# A nanobody against a high-potential iron-sulfur protein

The starting design is a 118-residue nanobody (VHH) set against a high-potential iron-sulfur protein from Pseudomonadota. All structures and binding effects here are computed, not measured in a laboratory.

Target sequence: MVSRRNFVKLAAVSASVPLLGQVSLSASAAEKVPADDPAALSLKYVEVASDATRTDKGGVAGADQICGNCRFYADSDTPDWGGCVLFQNRLVAKGGWCVGWVPAT

Starting nanobody: QVQLQESGGGLVQPGGSLRLSCAASGSISSDYLIGWYRQVPGKERELVATIFGEYNMAFADSARGRFTISRGNAKNTVYLQMNNLKPEDTAVYYCWSLDLSPHFTETWGQGTQVTVSS

Backbone model:
Amino acid sequence: MVSRRNFVKLAAVSASVPLLGQVSLSASAAEKVPADDPAALSLKYVEVASDATRTDKGGVAGADQICGNCRFYADSDTPDWGGCVLFQNRLVAKGGWCVGWVPAT
Amino acid sequence: QVQLQESGGGLVQPGGSLRLSCAASGSISSDYLIGWYRQVPGKERELVATIFGEYNMAFADSARGRFTISRGNAKNTVYLQMNNLKPEDTAVYYCWSLDLSPHFTETWGQGTQVTVSS
């Protein structure tokens, strides 16, 4: 009798699924901000910062302003996306921008 | 220059409610991001709630579902309604505003103490 009683059931169902595949199937708790979200429209949020006209602010050139260096941005478990307080901690693109941008410091 | 004055802080029992007011000198236009931070002694200020324009309200996770933010009819006053208060809500609450124009101006009030204790 194999001492791994549950081995056959686990192995038979999806045992061939690589551990890397399971790791890459991350279940993010936060949703991404949709482009038609009323808050996103109000703050003129874009997922690609170069799609916006960005004026120098807080000692930072407009061209350097992205969500990833904004005061309200927090890294998440989703690569290239982070939580933003201005969007109820929903995910914004790290390379995105909105009119609520302010320097982290 | 915009000046902010908070009021409405005080001592309240757990489960109680308080309404904080923030009066601004002059008009707070729809171009201002305005809201509330709080600070517990020995910790950094943390954002509690913001309002942009009439419709874009956001809350920190600790405040969500218990606090609401609104503007007064004259638009020069912002309110933070705090319900179901807990001891961990004890802090100095600061009104805060950010002018989103290219001349970027950040303004802080003097703070009002909120104490939640039996």
């Amino acid at each position: 009798m194999v001492s791994r009683r549950n081995f056959v059931k686990l192995a038979a169902v999806s045992a061939s699924v690589p551990l890397l595949g399971q790791v890459s199937l991350s279940a993010s708790a936060a949703e991404k901000v949709p482009a038609d979200d009323p808050a996103a429209l109000s703050l003129k949020y874009v997922e690609v910062a170069s799609d916006a006209t960005r004026t120098d602010k807080g000692g930072v050139a407009g061209a350097d302003q992205i969500c990833g260096n904004c005061r309200f941005y927090a890294d998440s478990d989703t690569p290239d996306w982070g939580g933003c307080v201005l969007f109820q901690n929903r995910l914004v693109a790290k390379g995105g921008w909105c009119v609520g941008w302010v320097p982290a410091t | 220059q915009v000046q902010l004055q908070e009021s409405g802080g005080g001592l309240v029992q757990p489960g109680g409610s308080l309404r904080l007011s923030c009066a601004a000198s002059g008009s707070i236009s729809s171009d201002y991001l305005i809201g509330w931070y709080r600070q517990v002694p020995g910790k950094e200020r943390e954002l509690v709630a913001t309002i942009f324009g009439e419709y874009n309200m956001a809350f920190a996770d600790s405040a969500r579902g218990r606090f609401t933010i609104s503007r007064g009819n004259a638009k020069n006053t912002v309110y933070l309604q705090m319900n179901n208060l807990k001891p961990e809500d004890t802090a100095v609450y600061y009104c805060w505003s950010l002018d989103l124009s290219p001349h970027f101006t950040e303004t802080w009030g003097q703070g009002t103490q909120v104490t939640v204790s039996s």

Numbering runs sequentially along each chain rather than by an antibody scheme, and residues belong to the binder unless marked as the target's.

Leu33 in CDR1, framework Leu47, Thr50 and Ala58 in CDR2, and Trp96 in CDR3 gather around a hydrophobic patch formed by target Phe72, Val85 and Leu86. CDR2 also reaches the target helix at Ala39 and Leu43, while CDR3 lies along target loops at Thr55, Lys57 and Val99 to Pro103. Asp61 hydrogen-bonds to target Asn89, and Glu106 forms a salt bridge with target Arg71.

Each mutant is made from the baseline, the best design so far, and compared with it.

## CDR2 and its neighbouring loops

The first mutant has tyrosine in place of Phe52, leucine in place of Met57 and tyrosine in place of Phe59. What these CDR2 replacements do, basically, is leave predicted binding as it was, so the baseline stands. Tyr52 keeps the ring's contact with target Leu43 and adds target Ser42. Position 57 bonds to target Gln88 through backbone, which leucine can do equally well, and position 59 still only grazes target Asn89.

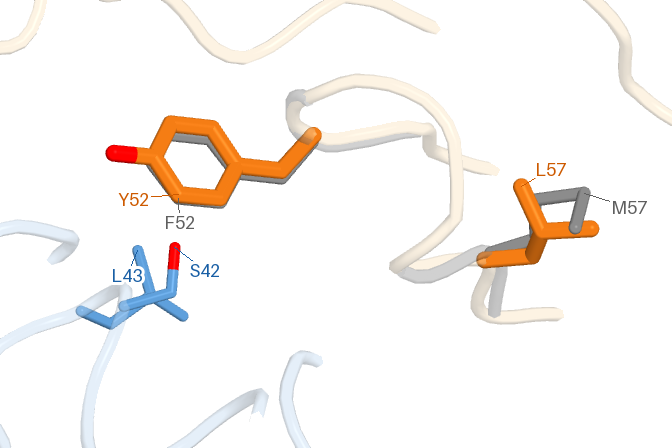
Tyrosine in place of Phe52 and leucine in place of Met57 near target Ser42 and Leu43, with old side chains gray, new ones orange and target residues blue. Only one of the repeated predictions is pictured each time, with dashes for its possible hydrogen bonds; the description keeps to bonds found in a majority of the models.

Next come valine in place of Leu33, glutamine in place of Met57 and arginine in place of Ala58. Relative to the baseline, they make the nanobody a poorer predicted binder, and its pose changes. Val33 keeps target Phe72 but loses Leu86, while Arg58 leaves target Leu86 for Ala74 and Val85. The backbone bond at 57 moves from target Gln88 to Asn89. A long, charged side chain may not fit where alanine sat, though the three effects cannot be separated.

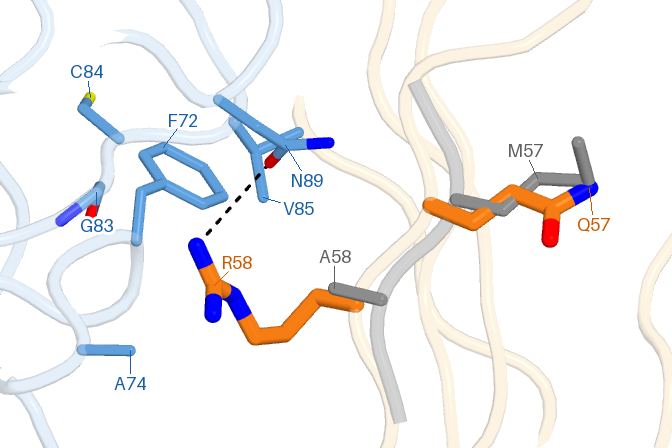
Arginine in place of Ala58 and glutamine in place of Met57, with target Phe72, Ala74, Val85 and Asn89.

The mutant with phenylalanine in place of Ile28, threonine in place of Tyr55 and tyrosine in place of Phe104 looks neither better nor worse than the baseline in the prediction, and is not kept. Positions 28 and 55 stay clear of the target. Tyr104 retains target Lys57 and Val102 but gives up Gly58 and Pro103. Elsewhere in CDR3, Leu98 gains target Gly100 and Pro102 loses target Thr55.

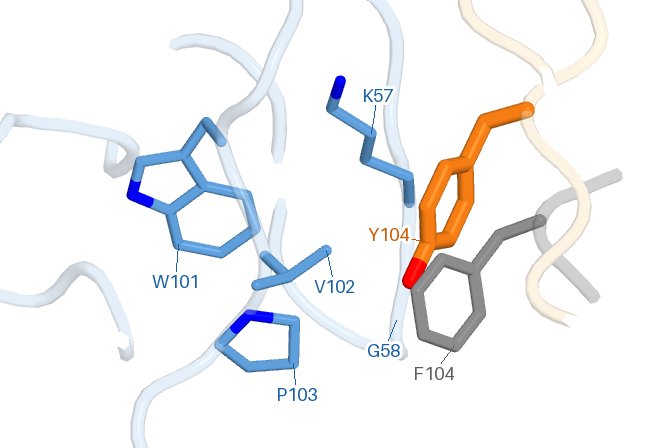
Tyrosine in place of Phe104, with target Lys57, Gly58, Val102 and Pro103.

With asparagine in place of Thr50, methionine in place of Phe52 and valine in place of Leu100, the basic effect is to reduce predicted binding. The original residues rest on target Leu86, Leu43 and the Val99–Gly100 pair, respectively. The mutant has no reliable pose, so contacts cannot show which change matters.

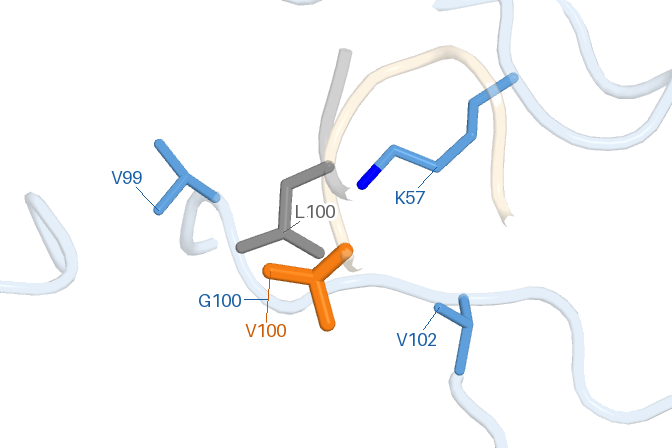
Valine in place of Leu100, with target Lys57, Val99, Gly100 and Val102.

Compared with the baseline, aspartate in place of Asn56 gives a poorer binder in the model. Asn56 rests on target Ala39, whereas Asp56 hardly reaches it, and Pro102 loses target Thr55. The two side chains are nearly the same size, so the likely problem is a negative charge beside a nonpolar part of the helix.

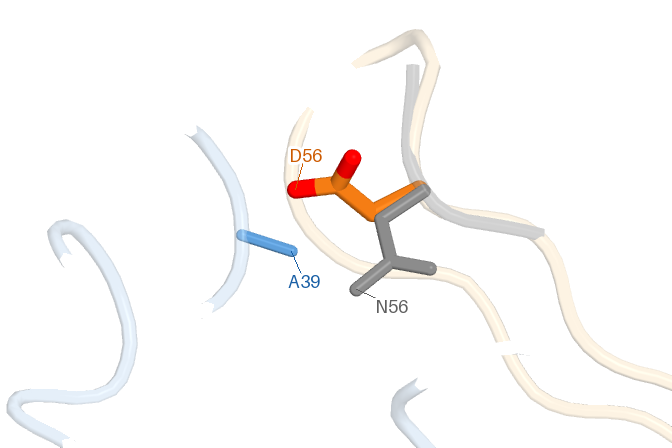
Aspartate in place of Asn56, beside target Ala39.

The mutant carrying lysine in place of Phe52 and methionine in place of Ala58 looks like a worse binder in the prediction. Firm contacts with target Leu43 and Leu86, respectively, fade to glancing ones. Lysine probably suits a leucine surface poorly, and methionine may be too long for the space at 58.

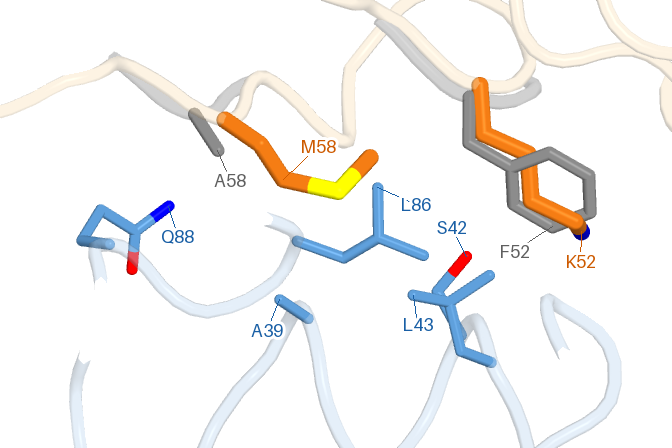
Methionine in place of Ala58 and lysine in place of Phe52, with target Ser42, Leu43, Leu86 and Gln88.

## The CDR3 loop

What threonine in place of Leu100 and proline in place of His103 do, in essence, is boost predicted binding, and this mutant becomes the baseline. Thr100 keeps target Val99, while the contact with target Gly100 passes to Leu98. Pro102 loses target Thr55, and position 103 has no steady contact before or after. The contacts do not explain the gain. Proline may stiffen the loop in a useful shape, but neither replacement is tested alone.

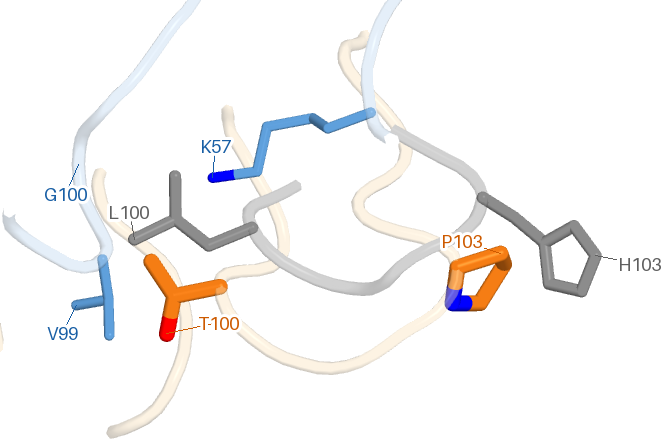
Threonine in place of Leu100 and proline in place of His103, with target Lys57, Val99 and Gly100.

Relative to this baseline, glutamate in place of Tyr32, glycine in place of Ser101 and tyrosine in place of Phe104 make an equivalent predicted binder, and are not kept. Positions 32 and 101 remain off the target. Tyr104 stays on target Lys57 and adds packing and a hydrogen bond at target Thr55, with no net benefit in this combination.

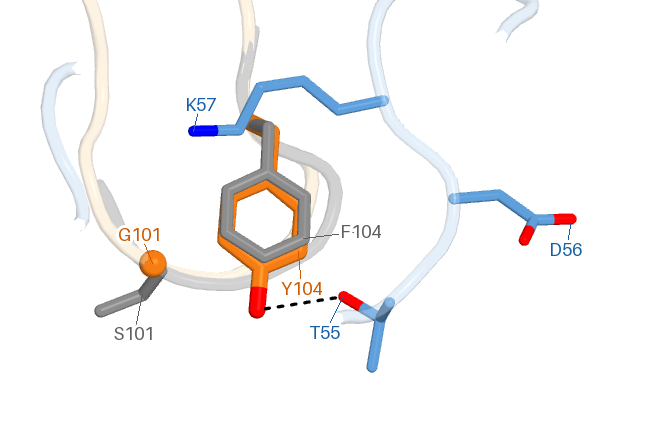
Tyrosine in place of Phe104 and glycine in place of Ser101, with target Thr55, Asp56 and Lys57.

## Around target Leu86

The mutant with only valine in place of Leu33 looks like a far worse binder than the baseline in the prediction. Leu33 lies against target Leu86, but Val33 loses that contact and merely brushes target Leu43. Valine is shorter and branches next to the backbone, so leucine's shape appears to matter beyond its being hydrophobic.

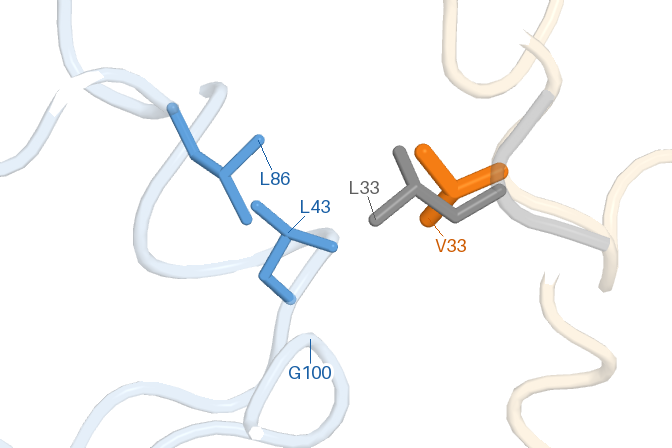
Valine in place of Leu33, with target Leu43, Leu86 and Gly100.

What tryptophan in place of Thr50 does is reduce predicted binding. Trp50 still touches target Leu86 and adds a hydrogen bond to its backbone, and Asn56 gains a bond to target Ser42. However, Ala58 loses target Leu86. The large ring may crowd a close-fitting spot, at a cost the new bonds do not repay.

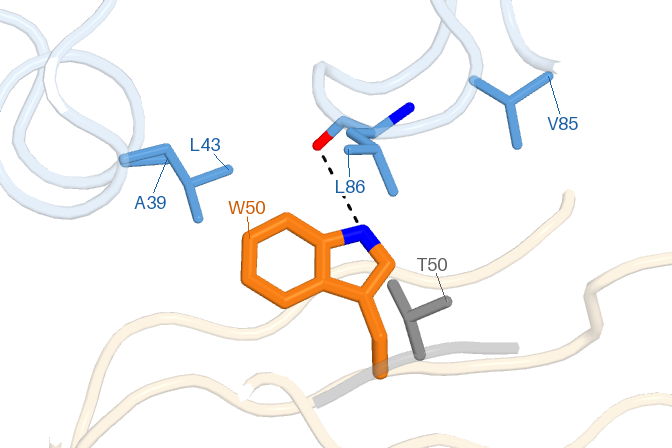
Tryptophan in place of Thr50, with target Ala39, Leu43, Val85 and Leu86.

Against the baseline, tryptophan in place of Leu33, leucine in place of Ala58 and arginine in place of Glu106 make a far poorer predicted binder. No dependable pose emerges. Plausibly, the bulkier residues crowd target Leu86, while Arg106 repels target Arg71, the glutamate's former salt-bridge partner.

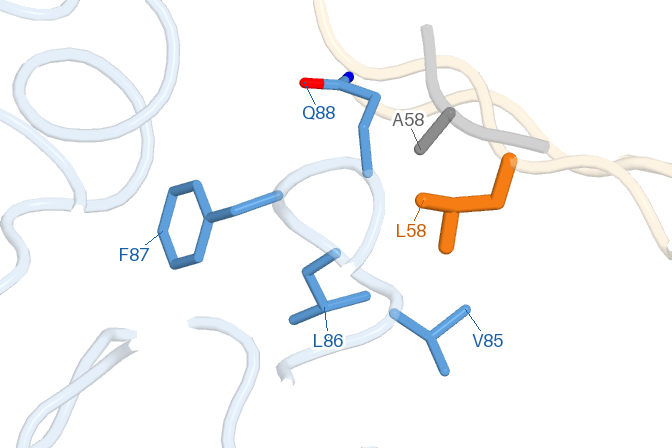
Leucine in place of Ala58, with target Val85, Leu86, Phe87 and Gln88.

## Target Lys57 and the helix

The mutant with aspartate in place of Leu98 looks like a better binder in the prediction and becomes the baseline. Leu98 touches target Gly100 and Val102. Asp98 keeps the latter and forms a salt bridge with target Lys57, while Leu33 regains target Phe72. The gain belongs to this one replacement, probably because it gives the lysine an opposite charge to pair with.

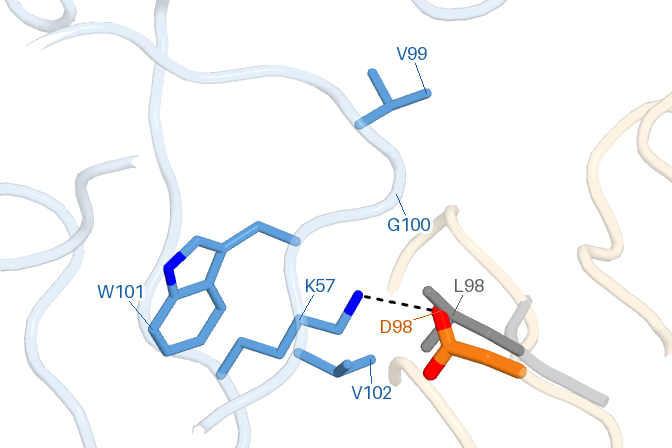
Aspartate in place of Leu98, with target Lys57, Gly100 and Val102.

Methionine in place of Phe52, tyrosine in place of Asn56 and tyrosine in place of Phe104 together boost predicted binding, and all are carried forward. Met52 keeps target Ser42 and Leu43 but drops Val99. Where Asn56 touched only target Ala39, Tyr56 also covers Ser42 and Leu43 and hydrogen-bonds to the target's Leu86 backbone. Tyr104 adds a bond to target Thr55, and Arg64 meets target Gln88. Meanwhile, Leu33 and Thr50 lose target Leu86, and Leu33 also leaves target Phe72. Broader coverage of the helix is a plausible cause of the gain, but it is not isolated.

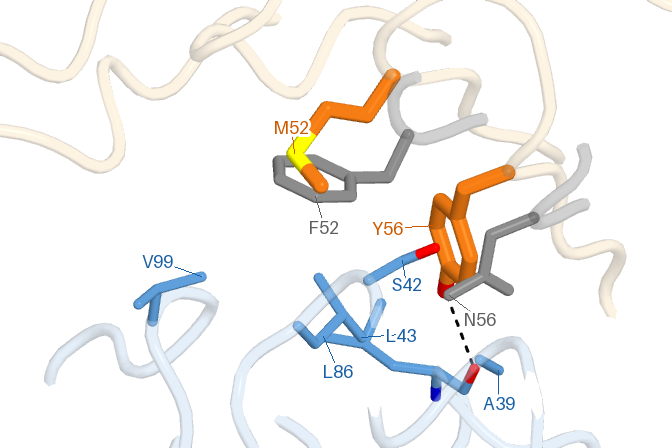
Tyrosine in place of Asn56 and methionine in place of Phe52, with target Ala39, Ser42, Leu43 and Leu86.

Relative to the new baseline, phenylalanine in place of Leu33, glutamine in place of Phe59 and phenylalanine in place of Asp98 give a far poorer predicted binder, in a different pose. Leu33 now only skims the target, whereas Phe33 presses on target Phe72, Leu86 and Gly100. Phe98 trades the salt bridge for packing on target Arg71, Phe72 and Val102, and position 59 stays marginal. The added packing seems not to offset the lost charge pair and the shift.

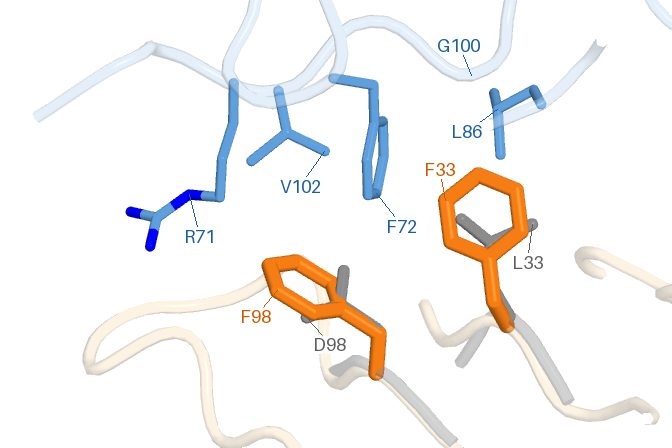
Phenylalanine in place of both Asp98 and Leu33, with target Arg71, Phe72, Leu86 and Val102.

The mutant with phenylalanine in place of Tyr56 looks level with the baseline in predicted binding, so tyrosine stays. Phe56 packs against target Ala39, Leu43 and Leu86, without the Ser42 contact or the backbone bond. Tyr104 also loses its bond to target Thr55. This suggests that the ring matters more at 56 than the hydroxyl.

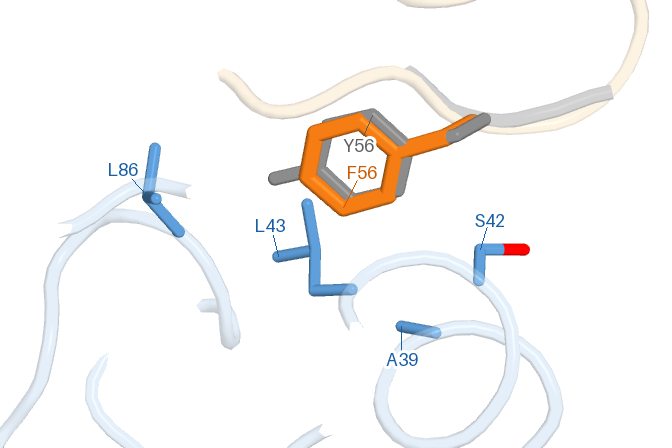
Phenylalanine in place of Tyr56, with target Ala39, Ser42, Leu43 and Leu86.

What isoleucine in place of Leu33 and serine in place of Thr100 do is sharply reduce predicted binding. Ile33 settles on target Gly100, which leucine only grazed, and Ser100, lacking threonine's methyl group, loses target Val99. Met52 picks up target Val99 and Trp96 reaches target Val102, but Tyr104 loses its hydrogen bond. Either replacement could be responsible, and isoleucine notably shares valine's branching near the backbone.

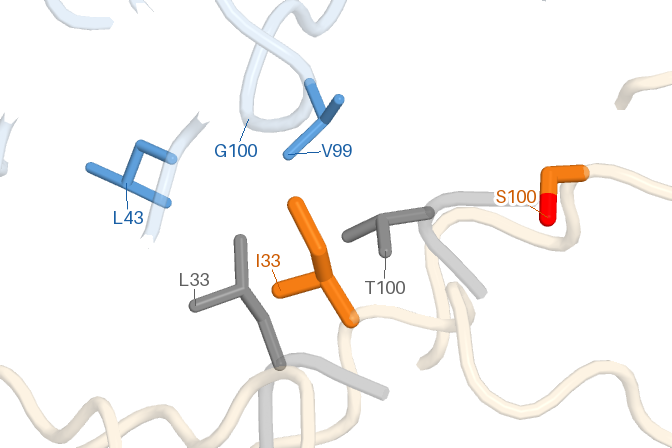
Isoleucine in place of Leu33 and serine in place of Thr100, with target Leu43, Val99 and Gly100.

Compared with the baseline, leucine in place of Phe59, isoleucine in place of Asp98 and glutamate in place of Tyr104 make a poorer predicted binder. Ile98 swaps the salt bridge for contact with target Gly100 and Val102. Glu104 pairs with target Lys57 instead and keeps the bond to target Thr55. Position 59 remains peripheral, while Met52 moves from target Leu43 to Val99 and Leu33 takes up target Leu43. A bridge from 104 may be no substitute for one from 98.

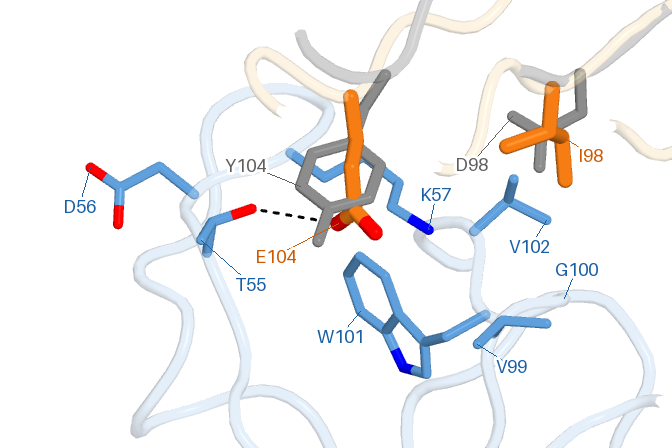
Isoleucine in place of Asp98 and glutamate in place of Tyr104, with target Thr55, Lys57, Gly100 and Val102.

## CDR3 beside target Thr55

The mutant with threonine in place of Tyr32, aspartate in place of Tyr104 and glutamate in place of Thr105 looks like a better binder in the prediction and becomes the baseline. Asp104 gives up target Thr55 and rests on target Lys57 without a salt bridge. Glu106 gains target Val102, and positions 32 and 105 stay off the target. The contacts explain little, although extra negative charge may complement target Lys57 and Arg71.

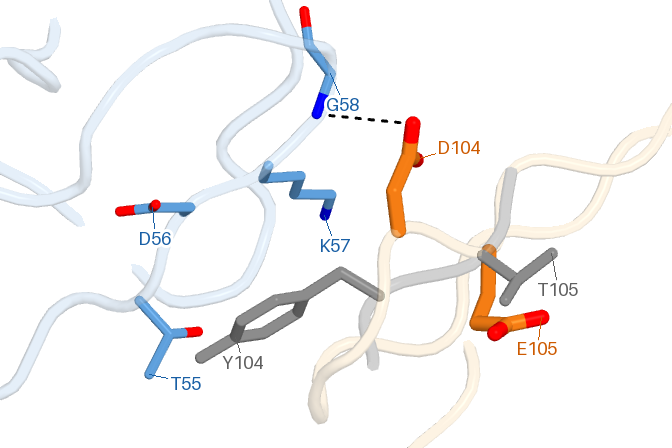
Aspartate in place of Tyr104 and glutamate in place of Thr105, with target Thr55, Asp56 and Lys57.

Phenylalanine in place of Ile28, arginine in place of Met57 and tyrosine in place of Asp104 basically leave predicted binding as it was, so the baseline stands. Position 28 makes no steady contact, and 57 still just brushes target Gln88. Tyr104 restores the bond to target Thr55 and lies along target Asp56 and Lys57, while Glu106 loses target Val102. Aspartate at 104 therefore seems dispensable.

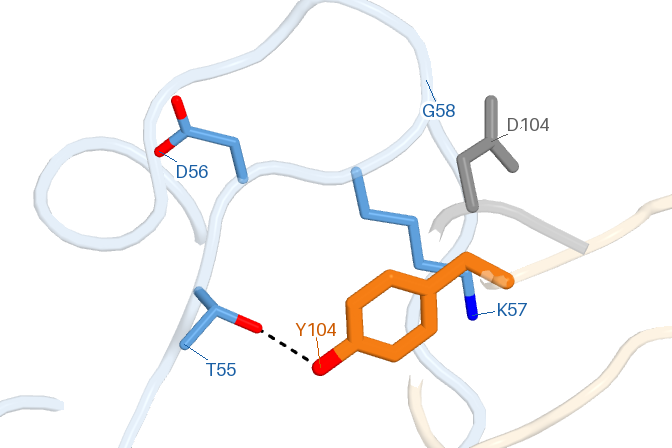
Tyrosine in place of Asp104, with target Thr55, Asp56 and Lys57.

## The whole interface

The best design carries Thr32, Met52, Tyr56, Asp98, Thr100, Pro103, Asp104 and Glu105. It is predicted to bind far better than the starting design, and its interface is modelled with confidence.

Final nanobody: QVQLQESGGGLVQPGGSLRLSCAASGSISSDTLIGWYRQVPGKERELVATIMGEYYMAFADSARGRFTISRGNAKNTVYLQMNNLKPEDTAVYYCWSDDTSPPDEETWGQGTQVTVSS

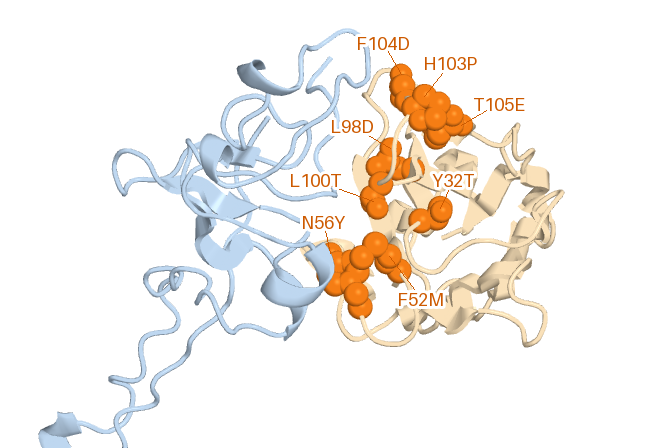
The final complex, with the target pale blue, the binder pale orange and side chains that differ from the start as orange spheres.

## What this target wants

The predictions favor a hydrophobic centre with acidic CDR3 residues beside it. Tyr37, Leu47 and Trp96 cover target Phe72, and Asp61 bonds to target Asn89, though none of these is varied. Asp98 pairs with target Lys57, the only gain traced to a single replacement, and Glu106 pairs with target Arg71.

Against the target helix, they favor an aromatic ring at 56 and methionine or an aromatic at 52. Near target Leu86, small residues fare best: Thr50 and Ala58. Thr100, on target Val99, improves predicted binding together with Pro103. Leu33 is worth keeping despite its faint final contacts, since every mutant that changes it is predicted to bind worse. Positions 28, 57 and 104 appear more tolerant.

The predictions disfavor charge at 52 or 56, bulk at 50 or 58, and a hydrophobic residue replacing Asp98, although several of these are seen only in combination. Extra hydrogen bonds or packing alone are no assurance of better predicted binding.